# Mutating an antibody against a Rossellomorea SCP2 domain-containing protein

The target is an SCP2 domain-containing protein from Rossellomorea: MINHLETLIEQCRSKYHLQLLFPSNPFILDFQCEDQRYTISLSNKECKIVEDPMAHDPQFVIQGNEDMIACLLEGEELLSRMVENNQLDIKGGYRQLLFIESVLWLTRPVVKETVEI

The starting antibody Fv, numbered sequentially along each chain: VH: EVQLQESGPSLVKPSQTLSLTCSVTGDSITFGKWSWIRKFPGNKLEYMGYIYDKRTTYYHPSLKSRISITRDTSKNQYYLQLNSVTTEDTATYYCASLSRGVWGAGTTVTVSS VL: DIVLTQSPATLSVTPGDSVSLSCRASQSVEVYLHWYQQKSHESPRLLIKYADSLESGIPSRFSGSGSGTDFTLSINSVETEDFGMYFCQQDDKSPATFGGGTKLEIK

The two are predicted to dock like this:
Amino acid sequence: MINHLETLIEQCRSKYHLQLLFPSNPFILDFQCEDQRYTISLSNKECKIVEDPMAHDPQFVIQGNEDMIACLLEGEELLSRMVENNQLDIKGGYRQLLFIESVLWLTRPVVKETVEI
Amino acid sequence: EVQLQESGPSLVKPSQTLSLTCSVTGDSITFGKWSWIRKFPGNKLEYMGYIYDKRTTYYHPSLKSRISITRDTSKNQYYLQLNSVTTEDTATYYCASLSRGVWGAGTTVTVSS
Amino acid sequence: DIVLTQSPATLSVTPGDSVSLSCRASQSVEVYLHWYQQKSHESPRLLIKYADSLESGIPSRFSGSGSGTDFTLSINSVETEDFGMYFCQQDDKSPATFGGGTKLEIK
Repeated sequence: MINHLETLIEQCRSKYHLQLLFPSNPFILDFQCEDQRYTISLSNKECKIVEDPMAHDPQFVIQGNEDMIACLLEGEELLSRMVENNQLDIKGGYRQLLFIESVLWLTRPVVKETVEI
Repeated sequence: EVQLQESGPSLVKPSQTLSLTCSVTGDSITFGKWSWIRKFPGNKLEYMGYIYDKRTTYYHPSLKSRISITRDTSKNQYYLQLNSVTTEDTATYYCASLSRGVWGAGTTVTVSS
Repeated sequence: DIVLTQSPATLSVTPGDSVSLSCRASQSVEVYLHWYQQKSHESPRLLIKYADSLESGIPSRFSGSGSGTDFTLSINSVETEDFGMYFCQQDDKSPATFGGGTKLEIK
């Protein structure tokens, strides 16, 4: 889990075109896996794994078992499709879903198909 | 529109348990953190804690031995219990969602013999 | 706990004056600093989130600045409806904490 999130954050920091998509205020995203909770913060100023998840209130939550979240973070499938297939649960709005899906797809470590922006 | 409303007693005797209810409309309490905050005489604010889901709570360390925050999602309500109160617990109590920027109107609780 | 120190404690002004309120954190809270207004017998009202982001419906005479440990709330041309208490709040580190407040009052 943590290694996948570290990879995601590194990709978010290194890819200039992604930073153009990020909001100016922190977007707080939770990943909930069994009894574990991991939180990331995404903005055009900074991307990081949150040190104190208990302090932050998420705008979007992705919930699933470790294998399904790993599948998502490895870029094997789109977030929206995994939700439709009952592989993951989410809490949050549709605009937040689209934003996060775009970020996860554009940072995917597995090269499947190039998406023109 | 999200609205929060506190309810409960306005007077509690020392050593008793203070019990308050927050009724939430306009959003489900199953998402996000739902907080209790109190304002003492003199305008000092103290963050007491939150409930995030049925098992995930946070309590201020100074209150941890005597505070409990619970919820009932079927009623869309969450609750504060503060045990063994003293006159120092006299305050206006607010329920709030800090991320939404929404607070209840507050309920003043006096702890007096 | 992160201590938020607000200054001044009281600020007496005439409507039309411009003012700045200070909030200093005992350690960095990055941008996770928010500003509230509370008038007598009312619930707190969120003005600024994340140091400088004006909340929807808040007049543009309010603005915020800062990051890390030093933050400022500014009111350009104070109106009579602006008098009341102002406090900062952080949620970078648990527990969330509040400043002691600044009372904005009519001179």

Every structure and binding outcome here is predicted by modelling, not measured.

## Light-chain Ser53Lys

Ser53, in CDR-L2, hydrogen-bonds to the target's Asn25. Would lysine here be an affinity-maturing change?

No, predicted affinity erodes sharply. The lysine lies against target Ser24 and Asn25 without the hydrogen bond, and brings its positive charge close to target Lys45. The lost bond and the repulsion probably both hurt.

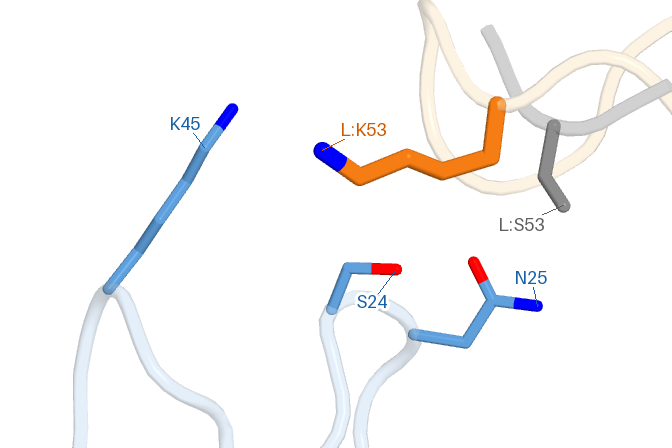
Light-chain Ser53Lys near target Ser24, Asn25 and Lys45, with the old side chain gray, the new one orange and target residues blue. Throughout, dashed lines are the polar contacts of just the one model drawn; only those that persist from model to model count as bonds in the text.

## Heavy-chain Tyr50Met + Tyr52Thr

In CDR-H2, Tyr50 rests on target Met54 and hydrogen-bonds to its backbone. Tyr52 hydrogen-bonds to target Asp30 and Gln32 and leans on Arg37 and Pro58. Is this mutant a stronger or weaker candidate?

Weaker, the model suggests. The methionine only grazes Met54, and the threonine makes no lasting contact. A new salt bridge from light-chain Lys93 to target Glu51 apparently cannot replace both rings and their hydrogen bonds.

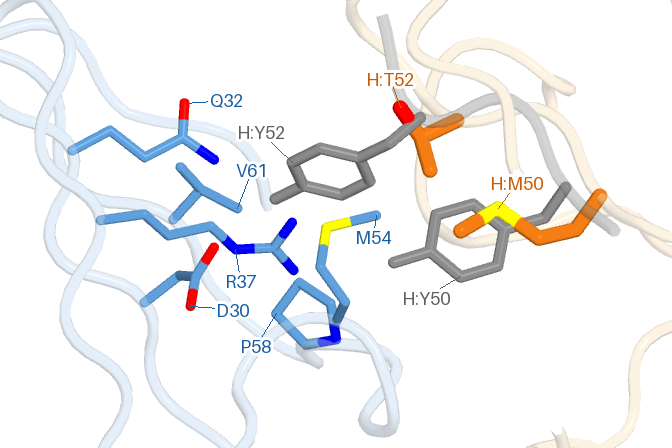
Heavy-chain Tyr50Met + Tyr52Thr with target Asp30, Gln32, Arg37, Met54 and Pro58.

## Heavy-chain Tyr52Asn + light-chain Tyr50Leu

Heavy-chain Tyr52 spans target Asp30, Gln32, Arg37 and Pro58, while light-chain Tyr50 covers Asn25 and Pro26. Is this pair affinity-enhancing, reducing or neutral?

Strongly affinity-reducing, by prediction. The model cannot place the antibody reliably, so new contacts cannot be read. Losing aromatic rings at separate patches may remove too much support.

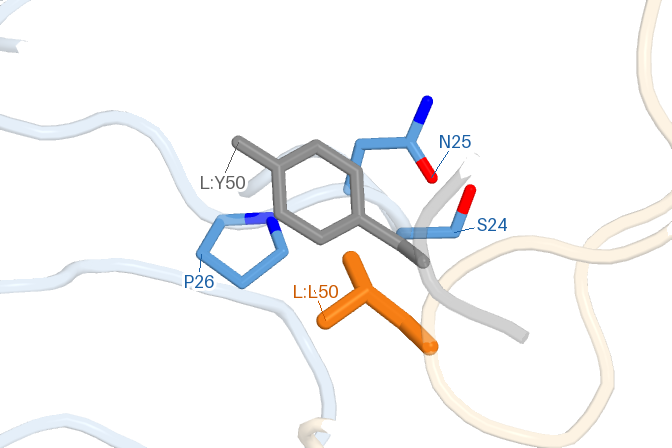
Light-chain Tyr50Leu beside target Ser24, Asn25 and Pro26.

## Heavy-chain Ser99Gly + light-chain Lys93Arg

Ser99, in CDR-H3, hydrogen-bonds to target Asp57. Lys93, in CDR-L3, brushes target Glu51, Asp52 and Ala55. Does this mutant bind more tightly than the current lead?

No, predicted binding is essentially unchanged, and the starting design stays. Glycine gives up the Asp57 bond, while arginine forms a salt bridge with Glu51. The loss and gain may cancel, or both may be minor.

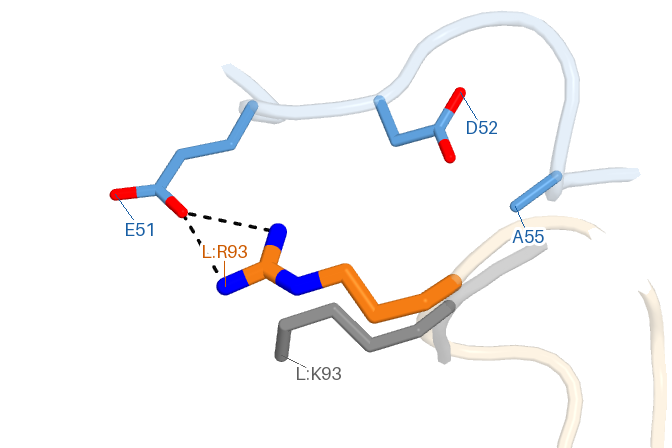
Light-chain Lys93Arg with target Glu51, Asp52 and Ala55.

## Heavy-chain Tyr52His

Histidine replaces the tyrosine that bonds to target Asp30 and Gln32, keeping an aromatic ring. Would that mature affinity?

No, modelled affinity falls. Histidine makes neither hydrogen bond and only skims target Arg37 and Pro58. With nothing else mutated, this suggests the site needs tyrosine's reach and hydroxyl.

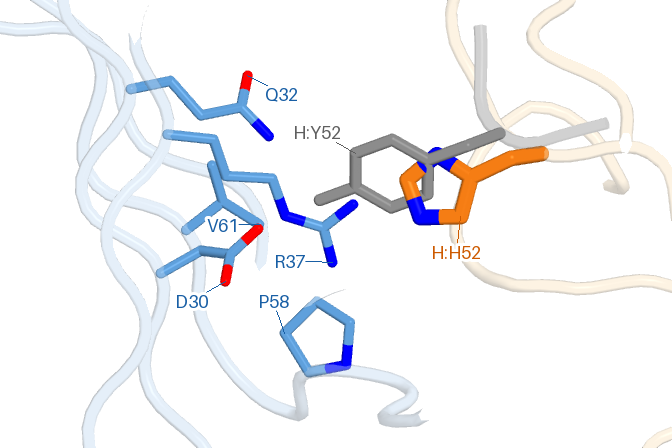
Heavy-chain Tyr52His facing target Asp30, Gln32, Arg37 and Pro58.

## Heavy-chain Arg55Asp + light-chain Asp91Ser

Arg55, in CDR-H2, has no consistent target contact, and Asp91, in CDR-L3, only grazes target Ala55 and His56. Does the pair make a stronger or weaker candidate?

Stronger, by prediction, and it becomes the current lead. Neither new residue adds contacts, but hydrogen bonds appear elsewhere: heavy-chain Asp53 to target Gln63, heavy-chain Lys33 to the Pro53 backbone, and the light-chain Asp92 backbone to His56. The loops may settle better, though neither mutation can be credited alone.

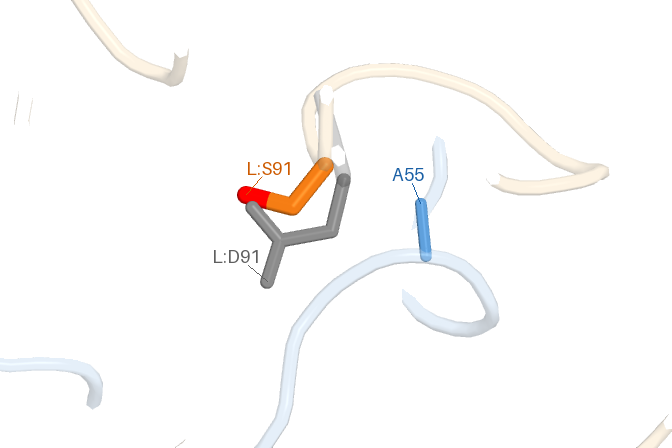
Light-chain Asp91Ser next to target Ala55.

## Heavy-chain Thr30Tyr + Tyr58Glu

In the current lead, Thr30 lightly touches target Lys91, and Tyr58 lies against Met54. Do these mutations enhance affinity, reduce it or leave it alone?

They are expected to reduce it. The new tyrosine meets Lys91 and glutamate still reaches Met54, but heavy-chain Phe31 leaves target Gln59, and heavy-chain Lys33 loses its bonds to the Pro53 and His56 backbones. Added bulk may shift CDR-H1, or a charge may suit the greasy methionine poorly.

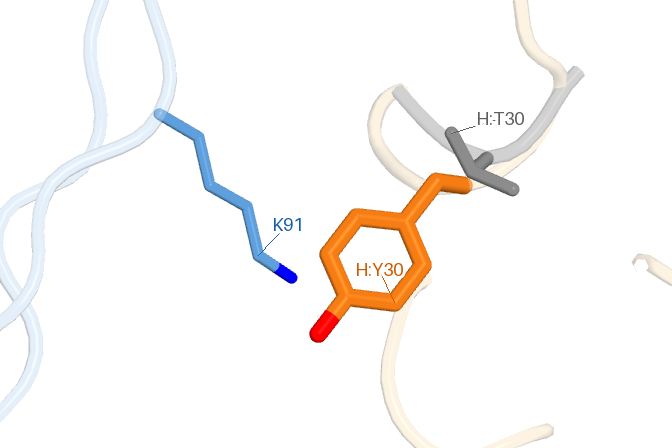
Heavy-chain Thr30Tyr beside target Lys91.

## Heavy-chain Ser99Asn + light-chain Ser94Arg

Ser99 hydrogen-bonds to target Asp57. Ser94 bonds to target Asp52 through both backbone and side chain, and to the Ala55 backbone. Does the mutant bind more tightly than the current lead?

No, predicted binding is far weaker. Arginine gains a salt bridge with Asp52 and presses against Met54 and Ala55, but both serines' hydrogen bonds vanish, and heavy-chain Tyr58 loses Met54. The larger side chains probably crowd a closely fitted target loop.

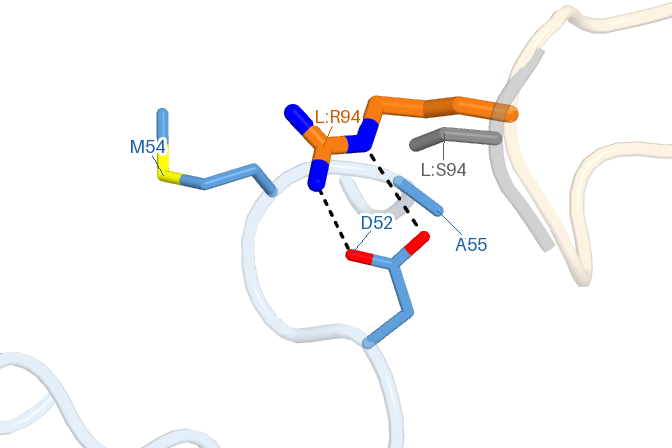
Light-chain Ser94Arg with target Asp52, Met54 and Ala55.

## Light-chain Tyr50Val + Ser91Gln

Tyr50 covers target Asn25 and Pro26, and Ser91 sits at the edge of Ala55 and His56. Would this pair mature affinity?

No, computed affinity drops steeply. Valine keeps both neighbours and adds a backbone hydrogen bond to target Lys45, while glutamine makes only glancing contacts. Light-chain Asp92 loses its bond to His56, and heavy-chain Tyr50 no longer rests on Met54. Valine may cover too little surface, or glutamine may take too much room.

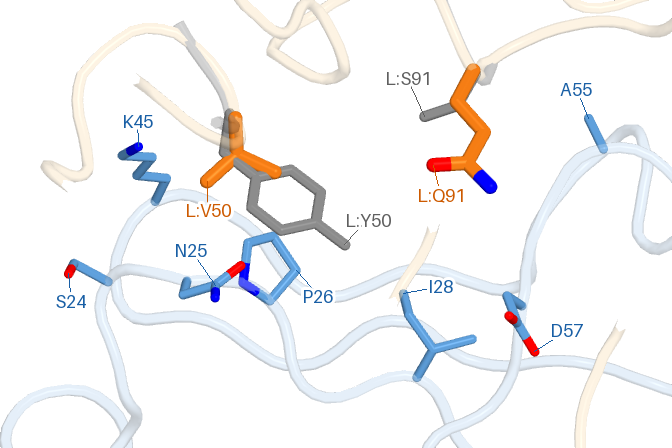
Light-chain Tyr50Val + Ser91Gln with target Asn25, Pro26, Lys45, Ala55 and Asp57.

## Light-chain Tyr32Phe

Tyr32, in CDR-L1, nestles against target Pro26, Lys48 and His56 and hydrogen-bonds to Ser41 and Glu46. Is a mutant without its hydroxyl a stronger or weaker candidate?

Neither: it is predicted to be equivalent, so tyrosine stays. Phenylalanine loses both hydrogen bonds but keeps Pro26 and His56, and light-chain Asp92 gains a further bond to His56. The ring seems to matter more than the hydroxyl.

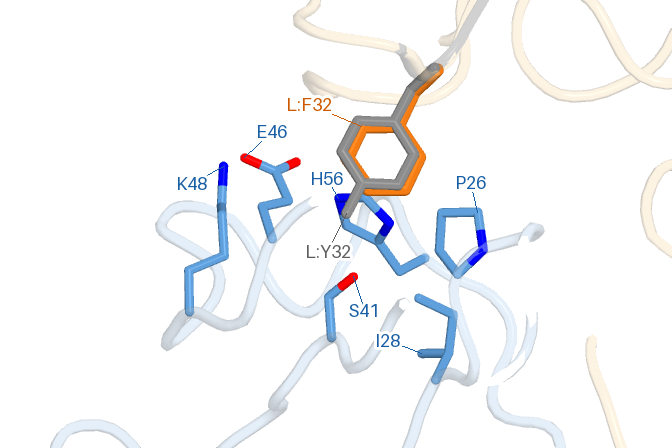
Light-chain Tyr32Phe among target Pro26, Ser41, Glu46, Lys48 and His56.

## Heavy-chain Thr30Ile + Phe31Lys

In CDR-H1, Thr30 grazes target Lys91, and Phe31 lies across Gln59, Val61 and Lys91. Is this pair enhancing, reducing or neutral for affinity?

Severely reducing, in the model. Neither new residue holds onto the target, and heavy-chain Tyr52 loses its bonds to Asp30 and Gln32. Replacing a hydrophobic ring with a positive charge near Lys91 is the likelier cause, though isoleucine may contribute.

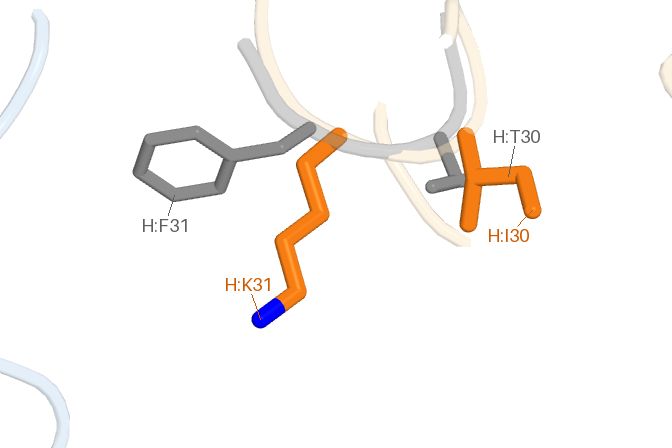
Heavy-chain Thr30Ile + Phe31Lys, with the old binder laid onto the new pose and no target residue close enough to draw.

## Heavy-chain Asp53Gly

Asp53, in CDR-H2, hydrogen-bonds to target Gln63 and forms a salt bridge with Lys91. Does glycine give tighter binding than the current lead?

No, binding is predicted to weaken. Both interactions disappear, and hydrogen bonds around target His56 are lost too. The carboxylate probably helps hold the whole antibody in position.

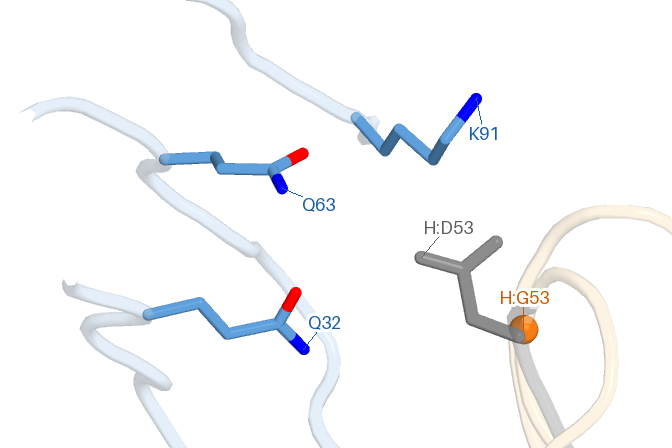
Heavy-chain Asp53Gly near target Gln32, Gln63 and Lys91.

## Heavy-chain Tyr58Phe

Tyr58, in CDR-H2, sits against target Met54. Would removing its hydroxyl mature affinity?

No, modelled affinity stays flat, and the mutation is not kept. Phenylalanine preserves the contact, although heavy-chain Tyr50 eases away from Met54. Either ring seems adequate for this nonpolar partner.

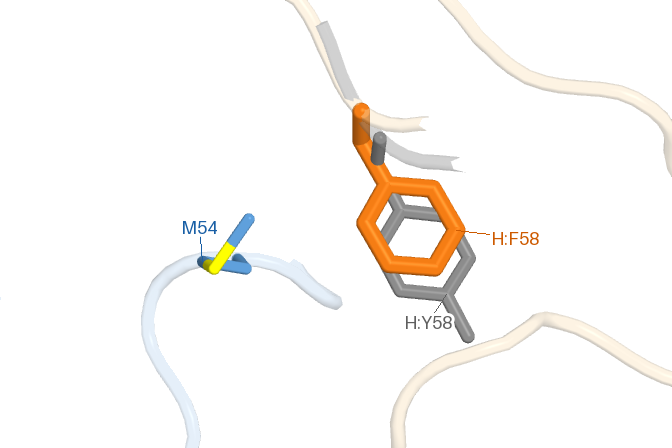
Heavy-chain Tyr58Phe against target Met54.

## Light-chain Glu30Ser

Glu30, in CDR-L1, forms a salt bridge with target Lys48 and sits near the like-charged Glu46. Does serine make a stronger or weaker candidate?

Neither, by prediction, so the current lead stands. Serine gives up the salt bridge, escapes the repulsion and hydrogen-bonds to Glu46, apparently an even trade.

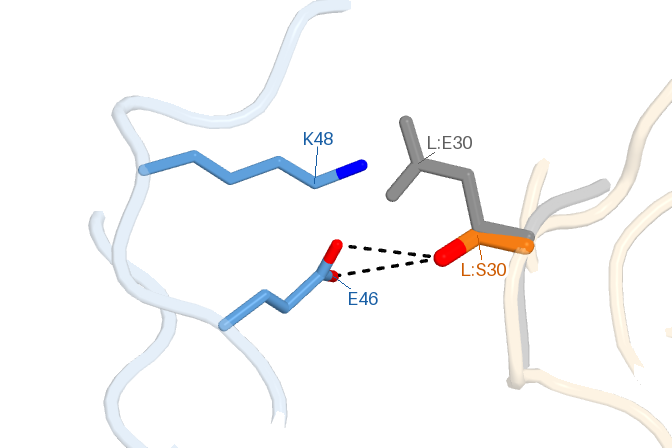
Light-chain Glu30Ser with target Glu46 and Lys48.

## Heavy-chain Lys33Phe

Lys33, in CDR-H1, hydrogen-bonds to the backbones of target Pro53, Met54 and His56, and lies along His56 and Asp57. Is phenylalanine affinity-enhancing, reducing or neutral?

Enhancing, the model predicts, and this mutant becomes the current lead. The side-chain hydrogen bonds go, but the ring fits against Met54, His56, Asp57 and Pro58, and its backbone still bonds to Asp57. Light-chain Ser94 trades its Ala55 bond for close contact with Met54 and Ala55. Phenylalanine probably fills the space better and avoids the cost of stripping water from a charged amine.

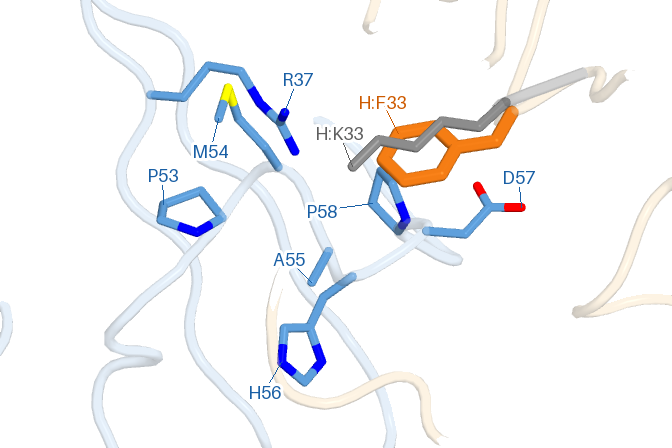
Heavy-chain Lys33Phe with target Pro53, Met54, His56, Asp57 and Pro58.

## What this target wants

The best design carries heavy-chain Lys33Phe + Arg55Asp and light-chain Asp91Ser. It has a confidently modelled interface and is predicted to bind far better than the starting antibody.

Its sequence: VH: EVQLQESGPSLVKPSQTLSLTCSVTGDSITFGFWSWIRKFPGNKLEYMGYIYDKDTTYYHPSLKSRISITRDTSKNQYYLQLNSVTTEDTATYYCASLSRGVWGAGTTVTVSS VL: DIVLTQSPATLSVTPGDSVSLSCRASQSVEVYLHWYQQKSHESPRLLIKYADSLESGIPSRFSGSGSGTDFTLSINSVETEDFGMYFCQQSDKSPATFGGGTKLEIK

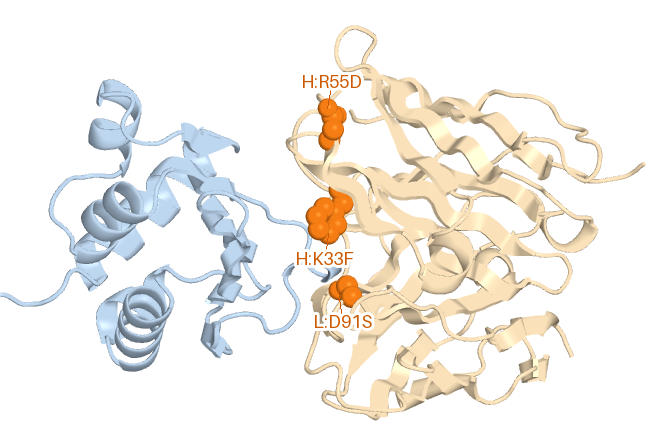
The final complex, with the target pale blue, the binder pale orange and side chains that differ from the start as orange spheres.

The predictions favor aromatic rings around the target's Met54 to Pro58 stretch: phenylalanine at heavy-chain 33, and tyrosine or phenylalanine at heavy-chain 58 and light-chain 32. Heavy-chain Phe31 over target Val61, heavy-chain Tyr50 on Met54 and light-chain Tyr50 on Pro26 also look worth keeping, though each was changed only in pairs.

Among polar contacts, they favor heavy-chain Tyr52 reaching target Asp30 and Gln32, and heavy-chain Asp53 meeting Gln63 and Lys91. Small serines appear to suit light-chain 53, by target Asn25, and, on evidence from paired mutations, light-chain 91 and 94. Light-chain 30 accepts glutamate or serine.

The predictions argue against shortening heavy-chain Tyr52, placing positive charge near target Lys45 or Lys91, and crowding the target's Asp52 to Asp57 stretch with long polar side chains, even when a salt bridge results.